Client: My target is a short-chain alcohol dehydrogenase from the Terrabacteria group: MFNINSFKLTDKVAIITGGVSGLGEYYTRAMLTVGAKVMVVSHSERDWDKIKAVAAELGGQVAFFAQNVTAEDAPQKIVNATLDQYGRIDILVNNAGRQIRHPWDEFPKEDWQKVLDLNLNSVYYLSQEVAKVMKRQGGGKIINIGSMQSYRAGKFIFPYTASKHGVVGLTKAYADALAADNIQVNALAPGYINTPMTKALQEDPVRSKEILEHIPAGHWAEPAELMGTVVFLASTASNYFTGVTIPVDGGYLLR

My starting nanobody is: QLQLVESGGGLVQPGGSLRLSCEASGFAISDYNAGWYRQAPGKQRELVAFIAASGRANYADSVKGRFTISRDNAKNTVYLQMNSLRPEDTAIYYCATLSKSSYYVNLENFYWGKGTPVTVSS

In silico complex, binder last:
Amino acid sequence: MFNINSFKLTDKVAIITGGVSGLGEYYTRAMLTVGAKVMVVSHSERDWDKIKAVAAELGGQVAFFAQNVTAEDAPQKIVNATLDQYGRIDILVNNAGRQIRHPWDEFPKEDWQKVLDLNLNSVYYLSQEVAKVMKRQGGGKIINIGSMQSYRAGKFIFPYTASKHGVVGLTKAYADALAADNIQVNALAPGYINTPMTKALQEDPVRSKEILEHIPAGHWAEPAELMGTVVFLASTASNYFTGVTIPVDGGYLLR
Amino acid sequence: QLQLVESGGGLVQPGGSLRLSCEASGFAISDYNAGWYRQAPGKQRELVAFIAASGRANYADSVKGRFTISRDNAKNTVYLQMNSLRPEDTAIYYCATLSKSSYYVNLENFYWGKGTPVTVSS
């Protein structure tokens, strides 16, 4: 029966790629807040001390695994490290990603491949190995991080746009294939979020005005405003919700 | 024997300062992440300040800009400098070591000191 505990993740184990910085920090904070044990995966330790402080604040459990998710053996290493640490995997948040910017007629093949490998191929391969564990366990939740570029074009970011549309496709394909195994696969598509990474864009008076005019809510979101959606998608409250991409965008896509 | 001993608490007027010390014995504090927590009567224990083994510090919003956590590895001690104290800072202050692992944090496995009381009143 539905109640507030439908959103609790007590003793559930979550893997969050890119979970130490940017929006990943807030997905990690969200999981810890509702009682999940978290494995954060990143190739960089730069913000790991900050995540340790978050866990100390919230009274949670967090582990760090240094791994480039695009490495050929990364899916098995991430799964093994998580099973060694926590003994199970209930939730996967595929958040690691990047942009590389070039004019359309000057995109190096290498940079195209780097973006697709990280944003799309790594999502496919890690989800494949994690789903095998989830199937053996009787269920799980996979949450892919999309983008406004899952729906719309973006200048100078051709492979990013392709990869984020592709993530929506992967979400549908895995959702369909895994539904009978009680594994739900959904995506969260953030709109324009106030972060250090977007600070320069926010301070550009021409670009900021263009962006804000396109957002019915009239403002950039704070990163914490994504936390409720990621908790919902990770929880039993979303058990009949699969194959869907949820924009959290202040209405951006309406215009 | 592994021990954490807090000292430096006491009665202080609003706007005053105190420096809390947490001396570790039986282990090298430099190998651990460490934190100061506080618990006011009738309230849950809360994190005040955190210092990673790397030396990077983080603070609760309620004390940011007023409190400073530091460590002196030669003295095997972690400090909390508390400035501009307010009545709401009244609590028992606890020092704790976080897990020794640089790659895993579990609050349930903390080693805690016995606490040092701080009272801020006129």

Where do they meet?

Consultant: The site spans target residues Glu45 to Phe64, including a helix and a strand, plus Gln85 and Tyr86. The binder's CDR2 and framework cover the helix, while CDR3 pairs with the strand through backbone hydrogen bonds. Numbering is sequential along each chain, with no antibody scheme. Every binding verdict is a prediction from a modelled interface, so neither structures nor outcomes are measured. Each candidate is compared with the reference, the best design so far.

Client: Is this binder improved by L98T+F110W?

Consultant: It appears not; predicted binding worsens. In the reference, CDR3 residues Leu98 and Phe110 both rest against target Ala56. The candidate has no reliable pose, so its contacts are unknown. Shrinking one side chain and enlarging the other may spoil that fit.

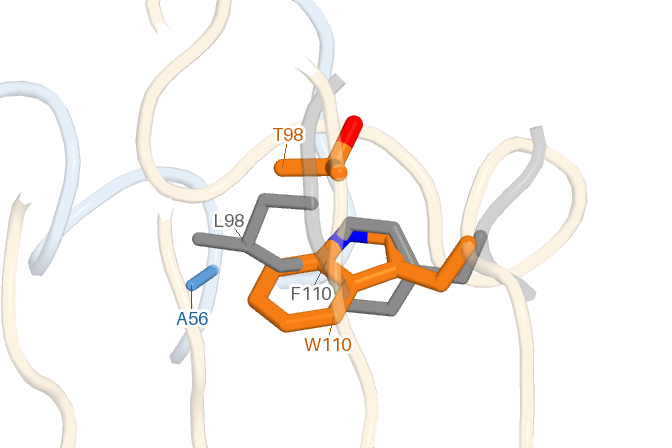
L98T+F110W laid onto the reference pose near target Ala56, with old side chains gray, new ones orange and target residues blue. Here and below, any dashes link polar atoms that lie close in one sampled model; the text counts only contacts that most of the models share.

Client: With Y103R, would you call the result a stronger or weaker binder?

Consultant: Much stronger, by prediction. In CDR3, Tyr103 hydrogen-bonds to target Glu45. Arginine makes a salt bridge there instead, keeping the packing and backbone hydrogen bond with target Phe64. Pairing opposite charges probably explains the gain, though binder Tyr104 also settles against target Gln61, and binder Arg56 against the like-charged target Lys50. This becomes the reference.

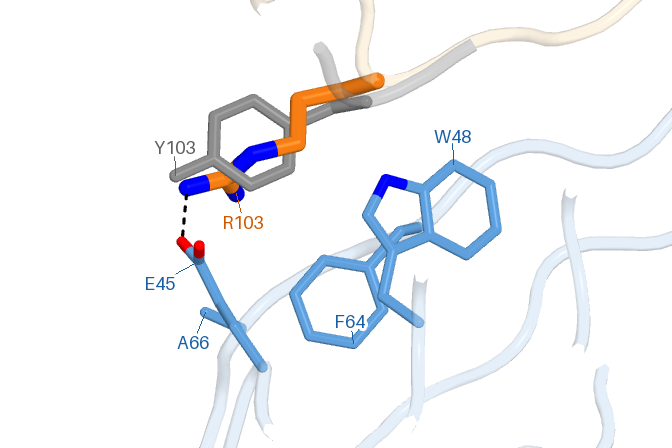
Y103R with target Glu45, Trp48, Phe64 and Ala66.

Client: Is F50M+S54R harmful or helpful?

Consultant: Very harmful, the predictions say. In CDR2, Phe50 covers target Ala53 and Ala56, whereas methionine reaches only Ala56. Ser54 hydrogen-bonds to target Asp49, but arginine finds no lasting partner. Binder Ala52, Arg56 and Asn58 lose their packing too, suggesting that CDR2 loosens from the helix. Neither mutation can be blamed alone.

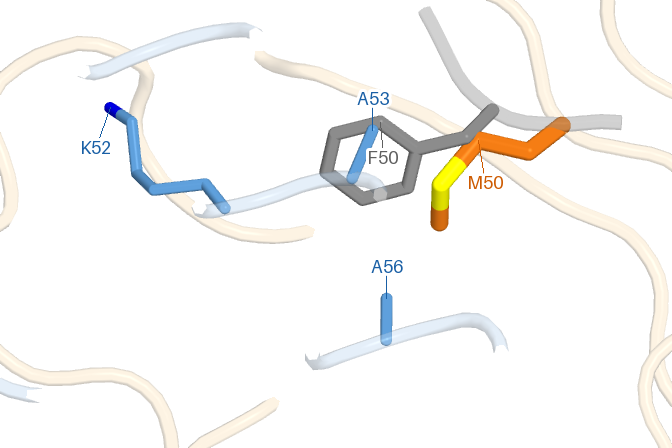
F50M with target Lys52, Ala53 and Ala56.

Client: Does N106S improve the binder?

Consultant: It appears not; predicted binding hardly changes. Asn106 in CDR3 lies against target Gln61, while serine only grazes Gly60 and Gln61. Binder Tyr104 also stops packing against Gln61, so these contacts seem to contribute little. The reference keeps asparagine.

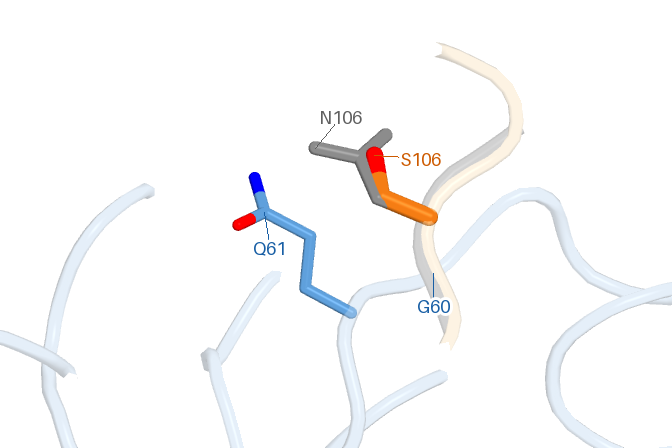
N106S with target Gly60 and Gln61.

Client: Would L107G make a stronger or weaker binder?

Consultant: Far weaker, as modelled. Leu107 in CDR3 sits against target Gly59, in the loop after the helix, and the candidate cannot be placed with confidence. Glycine removes the side chain and frees the backbone, so it may cost both packing and loop shape.

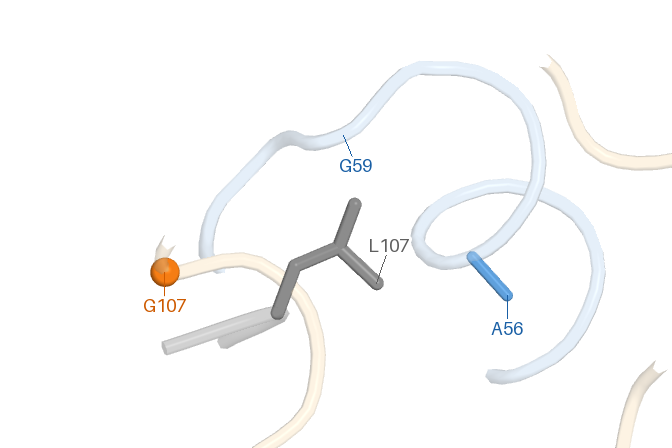
L107G laid onto the reference pose, with target Ala56 and Gly59.

Client: Does A52Y+V105Y harm or help?

Consultant: It is predicted to do great harm. Binder Ala52 touches target Asp49. Binder Val105 nestles among target Trp48, Lys52, Ala55 and Val62, and shares a backbone hydrogen bond with Val62. No dependable pose emerges with the tyrosines. Crowding is plausible, but it could arise at either position.

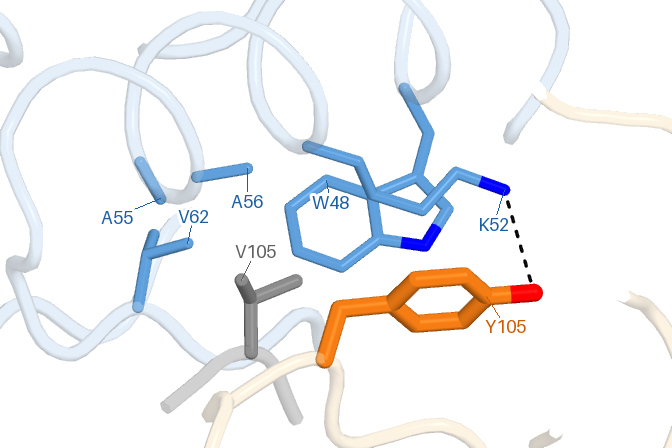
V105Y with target Trp48, Lys52, Ala55, Ala56 and Val62.

Client: Is the binder improved by R103N+Y104S?

Consultant: It appears not; computed binding worsens. Binder Asn103 keeps the backbone bond to target Phe64 but loses arginine's packing there and its salt bridge to Glu45. Binder Tyr104 hydrogen-bonds to target Gln61 and spreads across Gln61, Ala63, Gln85 and Tyr86, while serine retains only Ala63. Backbone pairing apparently cannot make up for the shorter side chains.

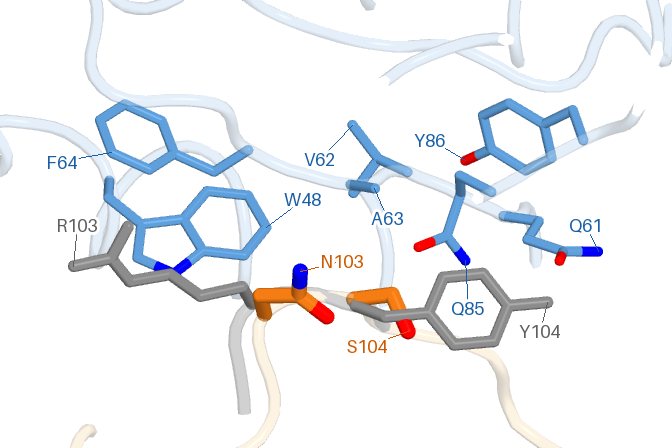
R103N+Y104S with target residues including Gln61, Ala63, Phe64, Gln85 and Tyr86.

Client: If Y104T+V105W were made, would the binder be stronger or weaker?

Consultant: Much weaker, according to the prediction. Threonine removes the ring that reaches target Gln85 and Tyr86, while tryptophan puts a large side chain where valine fits between the target's helix and strand. Without a trustworthy pose, lost packing and crowding remain guesses.

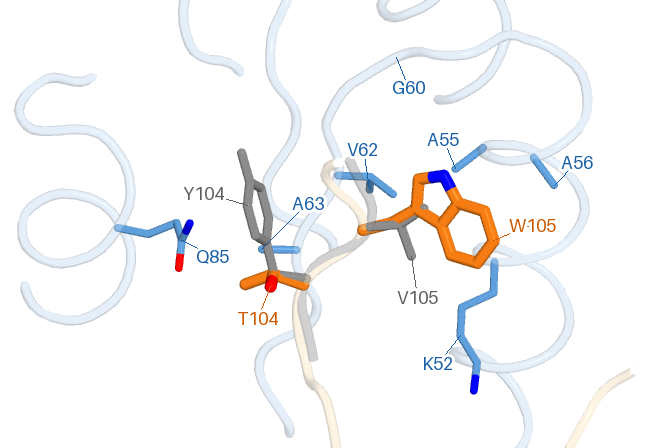
Y104T+V105W with target residues including Lys52, Ala55, Val62, Ala63 and Gln85.

Client: Is Y104F harmful or helpful?

Consultant: Neither, apparently; expected binding is similar. Phenylalanine gives up the hydrogen bond to target Gln61, but preserves tyrosine's packing and adds target Val62. That suggests the ring matters more than the hydroxyl. Tyr104 stays in the reference.

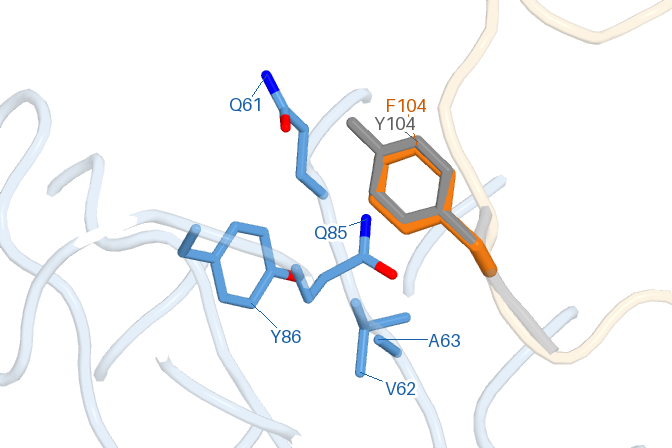
Y104F with target Gln61, Val62, Ala63, Gln85 and Tyr86.

Client: Is R56S an improvement?

Consultant: It appears not; modelled binding stays about level. Arg56 in CDR2 leans on target Lys50, bringing two positive charges together, whereas serine makes no persistent contact. Relief from repulsion may offset the lost packing, or the position may matter little. The reference is unchanged.

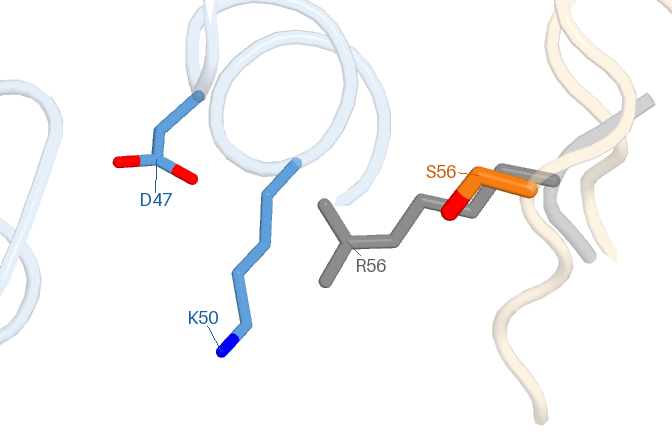
R56S with target Asp47 and Lys50.

Client: Would you call the binder stronger or weaker with V105E?

Consultant: Far weaker, by prediction. Valine occupies a largely nonpolar niche formed by target Trp48, Ala55, Val62 and Lys52. Glutamate yields no convincing pose. Burying a carboxylate there probably costs more than the nearby lysine could repay.

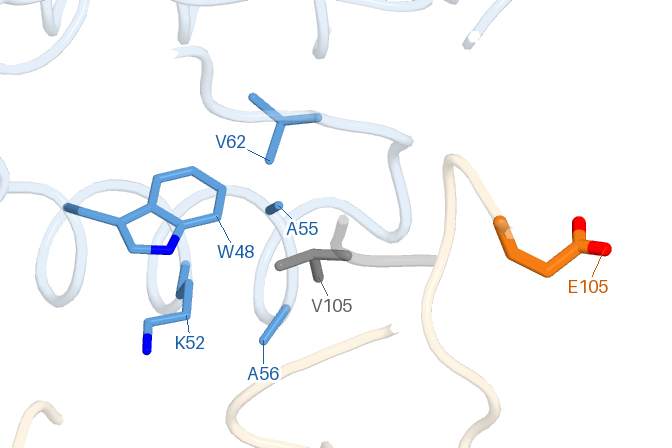
V105E laid onto the reference pose, with target Trp48, Lys52, Ala55, Ala56 and Val62.

Client: Is N33D harmful or helpful?

Consultant: Helpful, the predictions suggest. In the current reference, Asn33 of CDR1 only brushes target Lys52. Aspartate, nearly the same size, forms a salt bridge with it. That seems to outweigh losing the hydrogen bond from binder Ser54 to target Asp49 and the packing of binder Asn58 on target Ala53. The reference now carries N33D+Y103R.

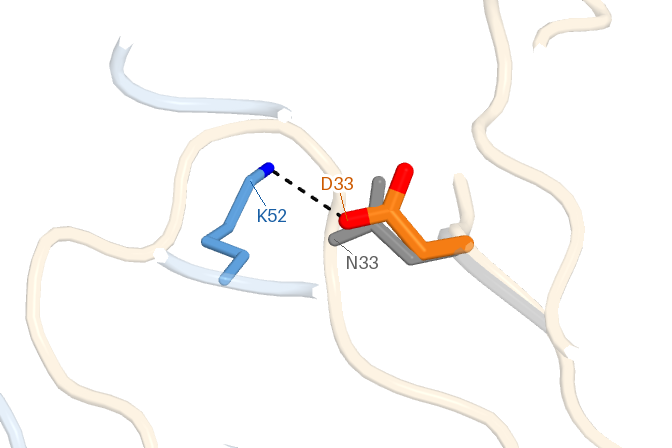
N33D with target Lys52.

Client: Is this binder improved by F50Y?

Consultant: It appears not; predicted binding is comparable. Binder Phe50 contacts target Ala53 and Ala56, while tyrosine contacts Asp49 and Ala53. Either ring covers part of the helix, which looks like an even trade. Phenylalanine stays.

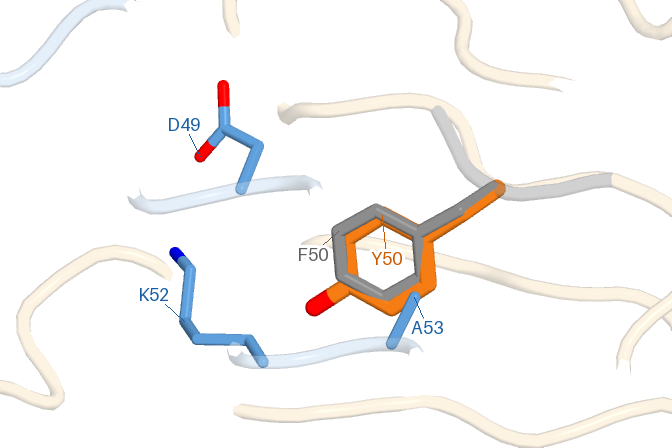
F50Y, with the reference binder laid onto the candidate's pose, beside target Asp49, Lys52 and Ala53.

Client: Would R103K+Y104S give a stronger or weaker binder?

Consultant: Weaker, as computed. Lysine preserves the salt bridge to target Glu45 and the backbone bond to Phe64, but not the packing against Phe64. Serine again holds only target Ala63. Binder Ser54 and Asn58 regain their contacts without rescuing the candidate. With the charge pair intact, lost packing is the likely cause, at either or both positions.

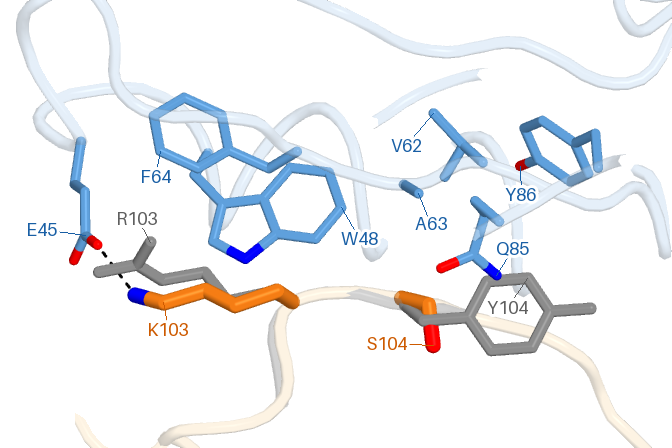
R103K+Y104S with target residues including Glu45, Ala63, Phe64, Gln85 and Tyr86.

Client: Is N58F+N106S harmful or helpful?

Consultant: Very helpful, by prediction. Asn58 in CDR2 scarcely reaches target Ala53, whereas phenylalanine lies across Asp49, Lys50 and Ala53. Binder Leu47 gains packing with target Ala56, binder Phe50 with target Lys52, and binder Ser54 recovers its hydrogen bond to target Asp49. Binder Ser106 again trades packing on target Gln61 for glancing contact. Since N106S alone is neutral in an earlier reference, N58F probably drives the gain by seating CDR2 more fully on the helix. Both mutations are kept.

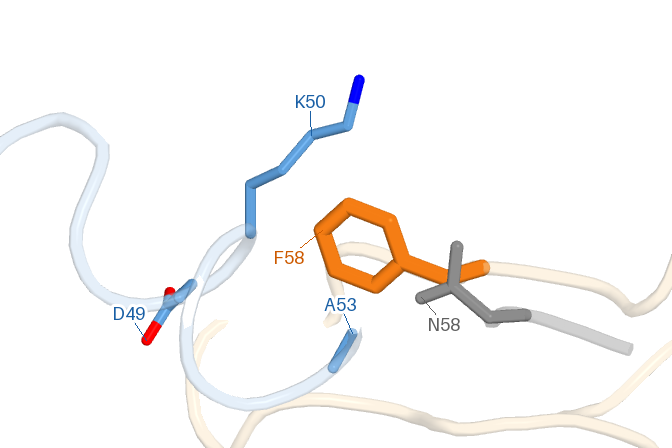
N58F with target Asp49, Lys50 and Ala53.

Client: Which design comes out best overall?

Consultant: The one carrying N33D+N58F+Y103R+N106S. It is predicted to bind far better than the start, and its interface is modelled with confidence. Its sequence is: QLQLVESGGGLVQPGGSLRLSCEASGFAISDYDAGWYRQAPGKQRELVAFIAASGRAFYADSVKGRFTISRDNAKNTVYLQMNSLRPEDTAIYYCATLSKSSRYVSLENFYWGKGTPVTVSS

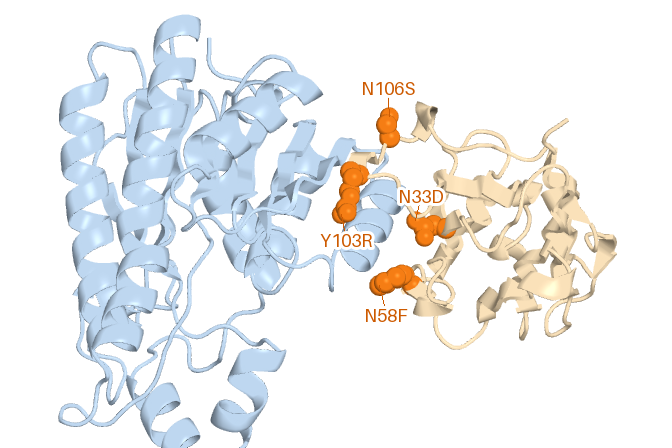
The whole final complex, with the target pale blue, the binder pale orange and the side chains of N33D+N58F+Y103R+N106S as orange spheres.

Client: What does this target want from a binder?

Consultant: The predictions favor complementary charges around a closely packed core. Binder position 103 suits a positive side chain facing target Glu45, with arginine also packing against Phe64. Binder position 33 suits aspartate facing target Lys52, even with target Asp49 nearby.

They also favor aromatic rings at binder positions 50 and 58 over the helix, and at 104 across target Ala63, Gln85 and Tyr86. Phenylalanine and tyrosine serve about equally at 50 and 104. CDR3 does best with compact, nonpolar Val105, with Leu107 against target Gly59, and with its backbone paired to target Val62 and Phe64. Binder positions 56 and 106 tolerate serine.

The predictions argue against glutamate at 105 and glycine at 107. Less certainly, because those mutations come in pairs, they discourage bulky rings at 52 and 105, short polar side chains at 103 and 104, the combination F50M+S54R, and disturbing binder Leu98 and Phe110 around target Ala56.